# Reading a nanobody interface with thioredoxin

A tryptophan sits just before the two active-site cysteines of this eukaryotic thioredoxin, offering a broad aromatic ring to a nanobody. The structures and binding effects described here all come from computation, not experiment.

Target: MSVIHIKSAAEFDTYLSKGKCAVDFTAVWCGPCQFIGPKFDALSKKYTTIQFLKVDVDEVAEIAERLAISAMPTFCFFDNGQQSVSQLVGANEKELDRKLTELESS

Starting nanobody: QVQLVESGGGLVQAGGSLRLSCTASGRTSSIQYFAWFRQAPGKERDRVSAIDWSDGRTWYHDSVKGRFTISRDNAKNTVYLQMNSLKPEDTAVYYCAALARVEGNPNAYYKYWGQGTQVTVSS

Predicted complex (target, then binder):
Amino acid sequence: MSVIHIKSAAEFDTYLSKGKCAVDFTAVWCGPCQFIGPKFDALSKKYTTIQFLKVDVDEVAEIAERLAISAMPTFCFFDNGQQSVSQLVGANEKELDRKLTELESS
Amino acid sequence: QVQLVESGGGLVQAGGSLRLSCTASGRTSSIQYFAWFRQAPGKERDRVSAIDWSDGRTWYHDSVKGRFTISRDNAKNTVYLQMNSLKPEDTAVYYCAALARVEGNPNAYYKYWGQGTQVTVSS
Repeated sequence: MSVIHIKSAAEFDTYLSKGKCAVDFTAVWCGPCQFIGPKFDALSKKYTTIQFLKVDVDEVAEIAERLAISAMPTFCFFDNGQQSVSQLVGANEKELDRKLTELESS
Repeated sequence: QVQLVESGGGLVQAGGSLRLSCTASGRTSSIQYFAWFRQAPGKERDRVSAIDWSDGRTWYHDSVKGRFTISRDNAKNTVYLQMNSLKPEDTAVYYCAALARVEGNPNAYYKYWGQGTQVTVSS
């Protein structure tokens, strides 16, 4: 399943209501965000039971505001709309992989 | 911890020029990137240009390439946007933004916004 680039808060809420989601809160002018982005994409092929979503915080600011996302990149993890695994702040591939394993097995 | 103040906006005729300034204060040593954004009435906010503060590398939106130039003055903690050959579609509120490193987490950045400065280009 390919990574979904979220275009609206309504679209985001629709995906969150359906199973397990991992969300990359990112911006194109953020160097670490751009470095980790391809790694997030690659991980979407490893964790096929999880929907991988990208939210550009400059494009869809409402979502980041609602979730109080103040730093980038931030990764959030949802199970049927509930945050079941704590968020990851920062471009840390090892921790991202570990939290995805945690989400998958929850 | 970082404050950004824009200046230099105003009313200008099509074909004219303006230079915007954005001066940072506070914990400015943590800033890694500056950017200019703009938002026209009824439109979403667009990225206009960005600069890597450490090495001076720049990025421009296609709609402004060749007309706008982002530059920096490290000693003054100031980024500039030189806007030439202005068109009515450039009318917008222009915002300065910065990304600063999170203390204790070198792989994360806080985003800061200025209050904006109005640019109006008349035909």

Numbering is sequential along each chain, not by an antibody scheme. The binder initially surrounds target Trp29 with CDR1, framework and CDR3 residues, while CDR3 also runs along target Ser70–Met72 and Val89–Ala91. Each design alters the reference, the best binder so far.

## Design 1

Problem: Good or bad for predicted binding: A97L/N107G?

Solution: Very bad. In the reference's CDR3, Ala97 touches target Trp29 and Asn107 bonds backbone to backbone with target Ala91. The variant has no reliable pose. Leucine may crowd the tryptophan, but neither substitution is tested alone.

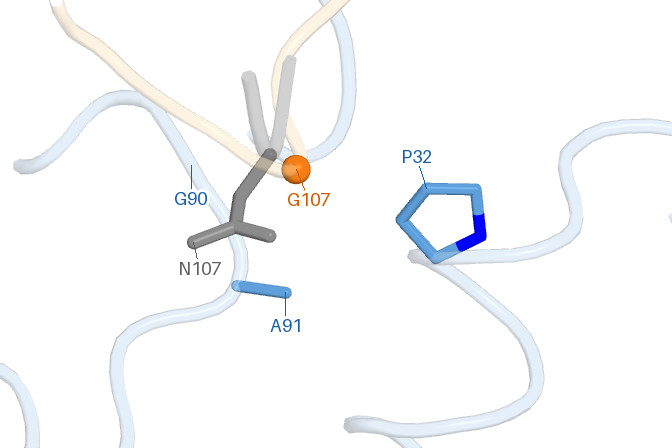
N107G near target Gly90 and Ala91, with old side chains gray, new ones orange and target residues blue. Here and below, any dashes link polar atoms that lie close in one sampled model; some don't hold up in repeat predictions, and the text doesn't count them.

## Design 2

Problem: Would you keep or drop N107G/Y109Q?

Solution: Either way; predicted binding hardly shifts, so the reference stays. Gly107 retains the backbone bond to target Ala91. Like tyrosine, CDR3's Gln109 contacts target Pro32 and bonds to target Met72's backbone. Main-chain bonds can survive side-chain changes.

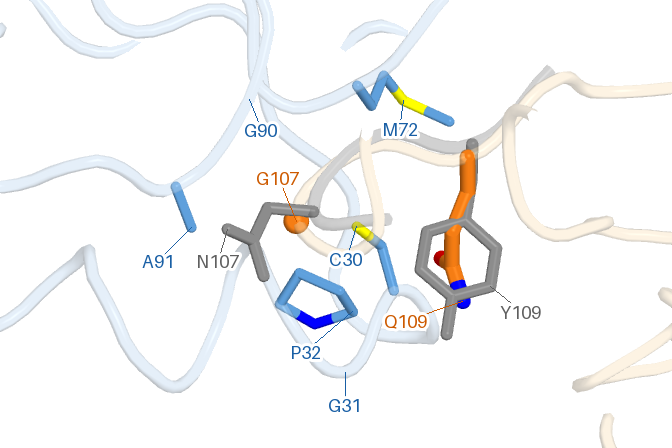
N107G/Y109Q with target Pro32, Met72 and Ala91.

## Design 3

Problem: Explain what L99F does to predicted binding.

Solution: It impairs binding. CDR3's Leu99 nestles against target Trp29, Cys30 and Met72, whereas phenylalanine yields no dependable pose. Its rigid ring may be too large for this hydrophobic niche.

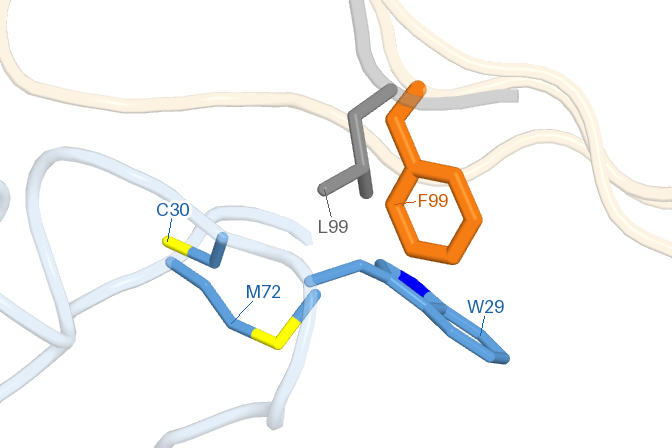
L99F with target Trp29, Cys30 and Met72.

## Design 4

Problem: Does Y33F/A108G give better predicted affinity than the reference?

Solution: No, much poorer. CDR1's Tyr33 lies against target Trp29–Gly31 and hydrogen-bonds to Gly31's backbone; CDR3's Ala108 touches target Val89. The variant's placement is uncertain. Losing the hydroxyl, loosening the loop, or both could be responsible.

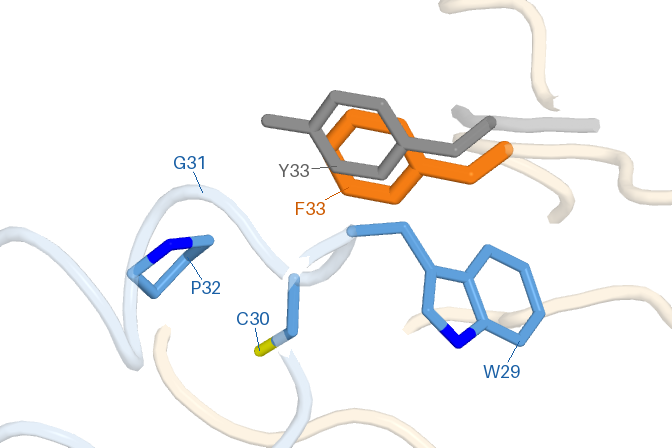
Y33F beside target Trp29, Cys30 and Gly31.

## Design 5

Problem: Good or bad for predicted binding: K111D?

Solution: Bad. CDR3's Lys111 contacts target Trp29 and Met72 and forms a salt bridge with target Asp58. No trustworthy pose emerges with aspartate, which is shorter and probably repels Asp58.

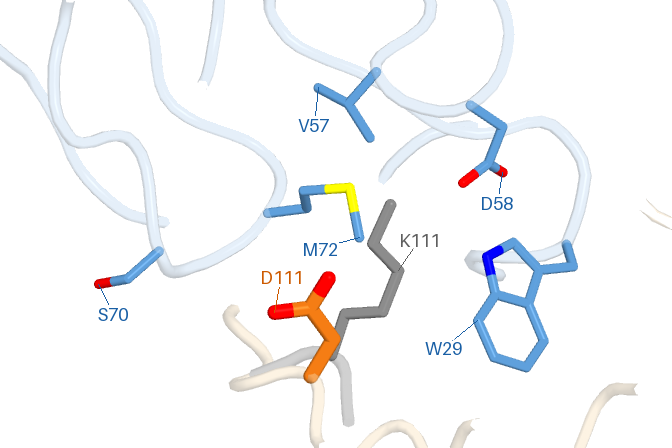
K111D with target Trp29, Asp58 and Met72.

## Design 6

Problem: Would you keep or drop Y33T/A108L?

Solution: Drop it; predicted binding suffers badly. Threonine shortens the side chain facing target Trp29–Gly31, while leucine enlarges the one touching target Val89. Without a reliable pose, their effects cannot be separated.

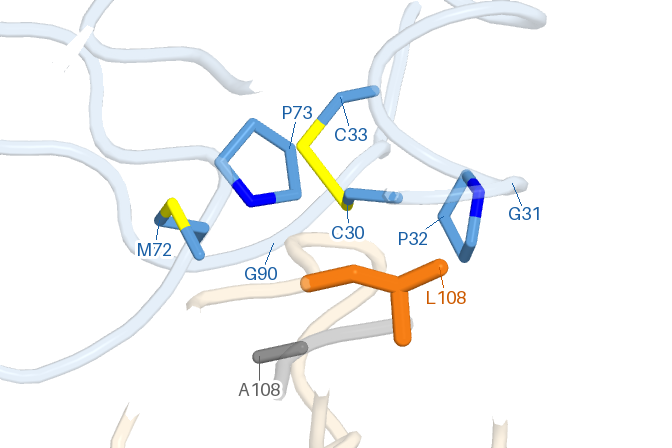
A108L overlaid on the reference pose, near target Met72, Pro73 and Gly90.

## Design 7

Problem: Explain what N107G/Y109E does to predicted binding.

Solution: It enhances binding, and this pair is carried forward. Both backbone bonds and the contact with target Pro32 persist, though binder Ala97 leaves target Trp29. Glu109 adds a hydrogen bond to target Gly31's backbone. Only glutamate distinguishes this from Design 2; its negative charge plausibly suits the exposed amides where a target helix begins.

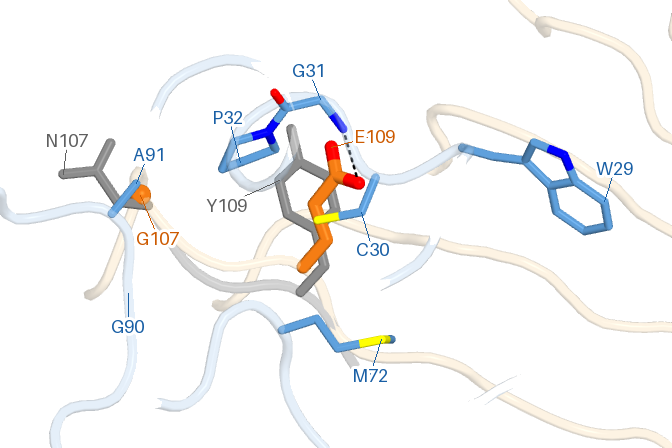
N107G/Y109E with target Gly31, Pro32, Met72 and Ala91.

## Design 8

Problem: Does Y33R/A50L give better predicted affinity than the reference?

Solution: No, far poorer. Tyr33 and CDR2's Ala50 both touch target Trp29 in the reference, but the variant finds no convincing pose. Added charge or bulk beside the ring may be responsible.

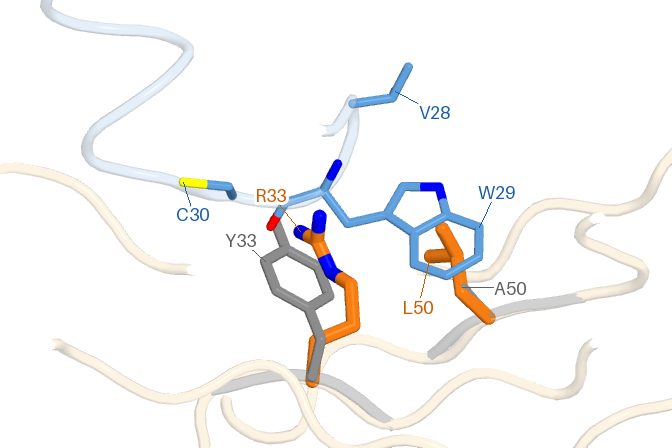
Y33R/A50L overlaid on the reference pose, beside target Val28, Trp29 and Cys30.

## Design 9

Problem: Good or bad for predicted binding: G107R/K111R?

Solution: Very bad. The reference's Gly107 bonds to target Ala91, and Lys111 pairs with target Asp58 while touching Met72. The variant cannot be placed reliably. Position 111 stays positive, but either bulky arginine might fit poorly.

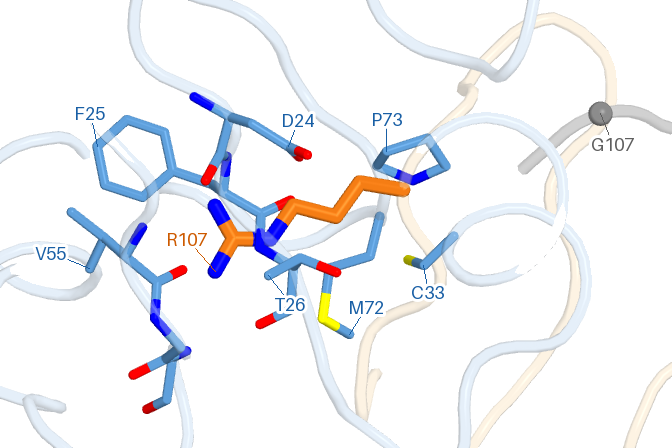
G107R overlaid on the reference pose, with target residues including Cys33, Met72 and Pro73.

## Design 10

Problem: Would you keep or drop A50P?

Solution: Drop it; predicted binding falls sharply. Ala50 rests against target Trp29, and proline leaves the pose unresolved. Lacking a backbone amide hydrogen, proline may distort the strand supporting this contact.

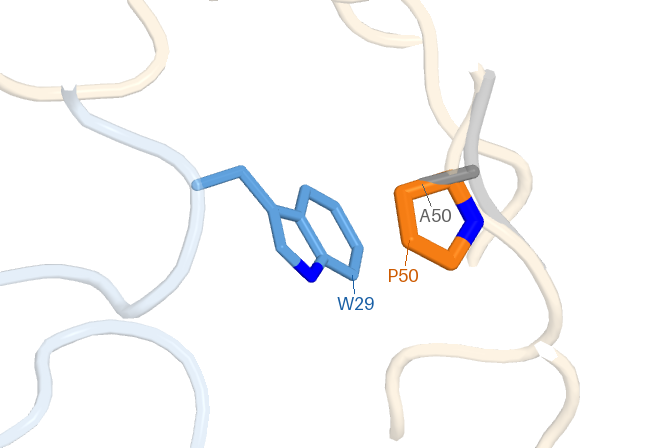
A50P overlaid on the reference pose, beside target Trp29.

## Design 11

Problem: Explain what Y110K does to predicted binding.

Solution: It enhances binding, and this design becomes the reference. CDR3's Tyr110 touches target Ser70 and Ala71; lysine touches only Ser70, and framework Arg47 loses contact with target Trp29. These losses do not explain the gain.

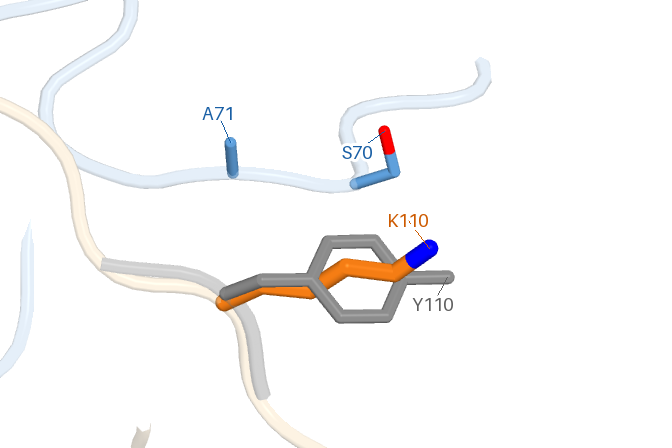
Y110K beside target Ser70 and Ala71.

## Design 12

Problem: Does Y33A/R57K give better predicted affinity than the reference?

Solution: Yes, much better, and both substitutions are retained. Ala33 still touches target Trp29, while CDR2 position 57 has no stable contact before or after. Binder Arg47 gains contact with target Val28, although Glu109 loses its bond to target Gly31 and Lys110 eases off target Ser70. Alanine may let the tryptophan settle better, but its contribution is not isolated.

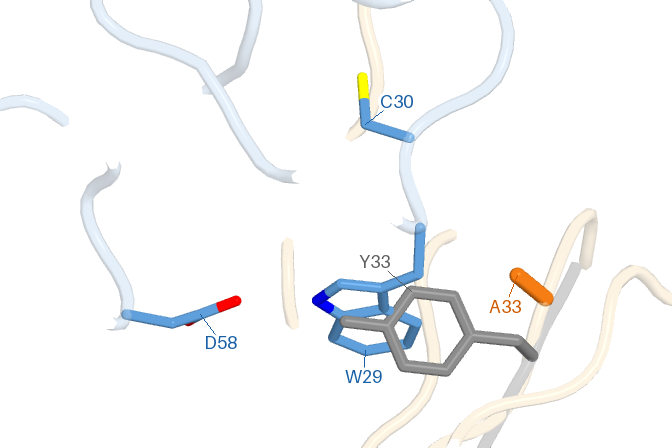
Y33A with target Trp29, Cys30 and Asp58.

## Design 13

Problem: Good or bad for predicted binding: K110S?

Solution: Neither, so lysine stays. It only grazes target Ser70, whereas serine hydrogen-bonds to that residue's backbone. The new bond may merely replace one with water.

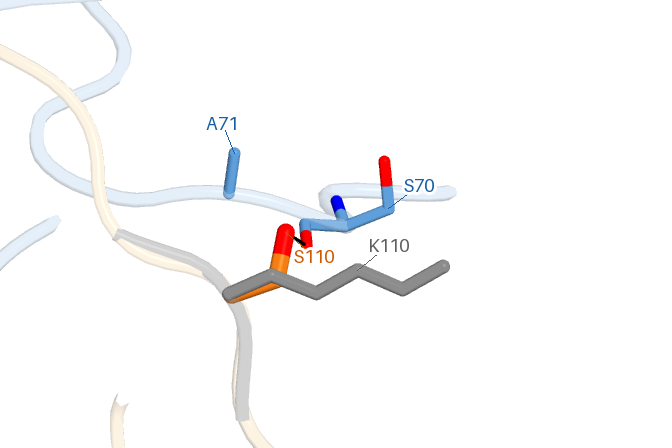
K110S beside target Ser70 and Ala71.

## Design 14

Problem: Would you keep or drop L99Q?

Solution: Drop it; predicted binding suffers greatly. Leu99 touches target Trp29 and Cys30, but glutamine keeps only Trp29. Together with L99F, this suggests that the niche needs both nonpolar character and leucine's shape.

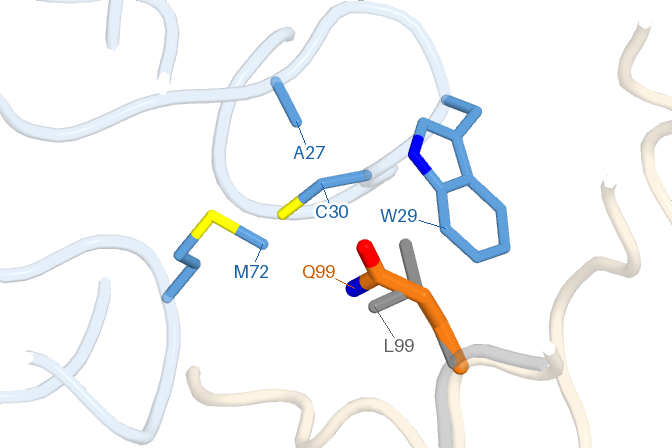
L99Q with target Trp29, Cys30 and Met72.

## Design 15

Problem: Explain what F34Y/A108P does to predicted binding.

Solution: It impairs binding. CDR1 position 34 only brushes target Trp29 either way. Pro108 meets target Val89 and Gly90 more closely than alanine does, but binder Asn105 and Gly107 lose their bonds to the backbones of target Val89 and Ala91. Proline may bend CDR3 unfavorably, though tyrosine could contribute.

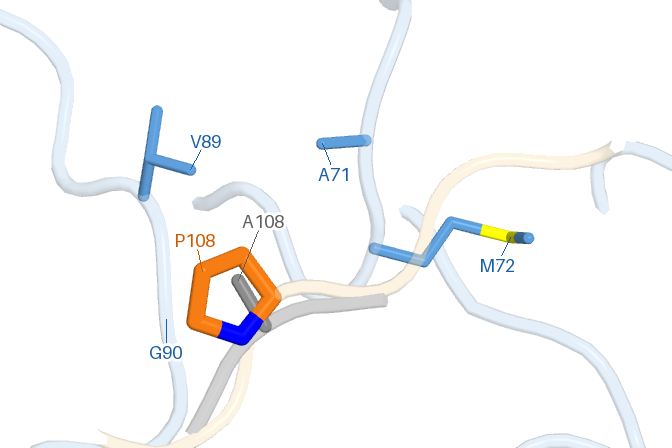
A108P with target Met72, Val89 and Gly90.

## Design 16

Problem: Does N105R/E109D give better predicted affinity than the reference?

Solution: No, about equal, and the reference stands. CDR3's Arg105 keeps asparagine's bond to target Val89's backbone and adds packing there. Asp109 preserves glutamate's charge, its contact with target Pro32 and its backbone bond to target Met72.

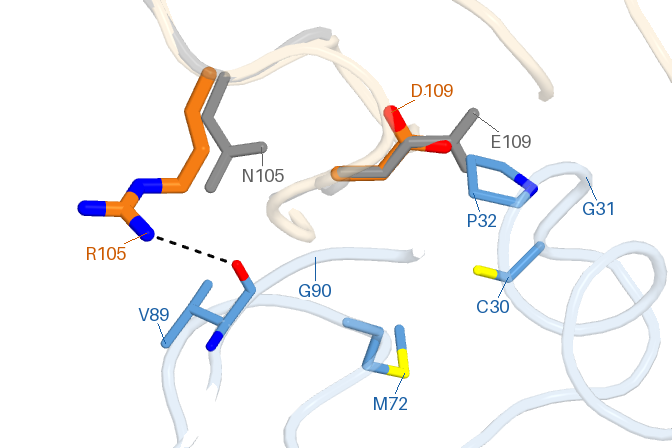
N105R/E109D with target Pro32, Met72 and Val89.

## Design 17

Problem: Good or bad for predicted binding: G107E/A108F?

Solution: Neither, so the pair is not adopted. Glu107 keeps the bond to target Ala91 and adds contact with Gly90. Phe108 presses on target Ala71, Val89 and Gly90, where alanine makes little contact. Binder Lys110 reaches target Ala71, but Asn105 loses its bond to target Val89, perhaps offsetting the extra packing.

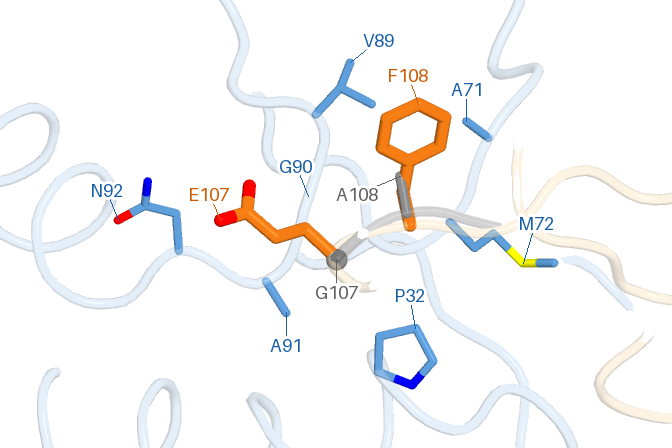
G107E/A108F with target Ala71, Val89, Gly90 and Ala91.

## Design 18

Problem: Would you keep or drop A33G/A97R?

Solution: Drop it; predicted binding suffers severely. Both alanines touch target Trp29, and neither replacement does. Arg97 forms a salt bridge with target Asp58, but binder Arg47 loses its own, and framework Phe37 and CDR1's Ala35 leave the tryptophan. New contacts elsewhere, including binder Trp59 against target Trp29, apparently cannot compensate.

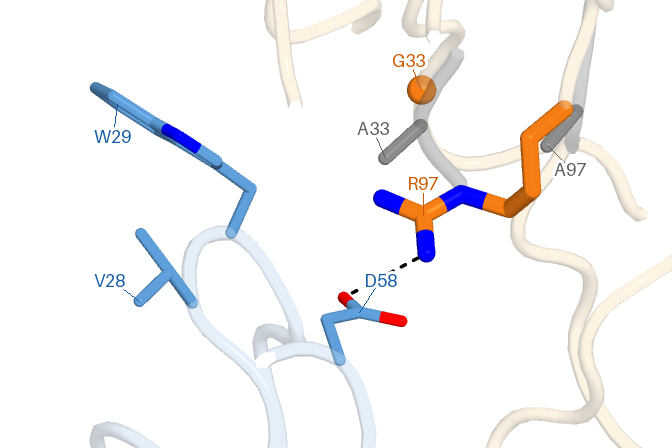
A33G/A97R with target Val28, Trp29 and Asp58.

## What this target wants

Design 12 is best overall. It carries Y33A/R57K/N107G/Y109E/Y110K and is predicted to bind far better than the start, with a confidently modelled interface.

Final nanobody: QVQLVESGGGLVQAGGSLRLSCTASGRTSSIQAFAWFRQAPGKERDRVSAIDWSDGKTWYHDSVKGRFTISRDNAKNTVYLQMNSLKPEDTAVYYCAALARVEGNPGAEKKYWGQGTQVTVSS

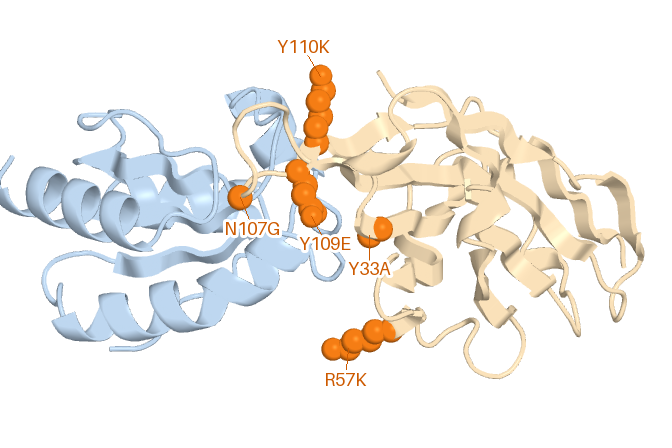
The final complex, with the target pale blue, the binder pale orange and side chains differing from the start as orange spheres.

The predictions favor a snug nonpolar pocket for target Trp29, lined by binder alanines 33, 35, 50 and 97, Phe37 and Leu99. They also favor positive charges beside it: binder Arg47 pairs with target Asp56, Asp58 and Glu59, and Lys111 with Asp58.

CDR3 anchors to the target's backbone, with binder positions 105, 107 and 109 bonding to target Val89, Ala91 and Met72 respectively. Side chains here have more latitude, though an acid is favored at 109. Lysine and serine serve about equally at 110.

The predictions argue against phenylalanine or glutamine at 99, proline at 50 and aspartate at 111. Bulk at 50 or 97 and proline at 108 are also suspect, although tested only alongside other substitutions. Extra contacts bring no predicted benefit in the designs that disturb the tryptophan pocket or the backbone bonds to target Val89 and Ala91.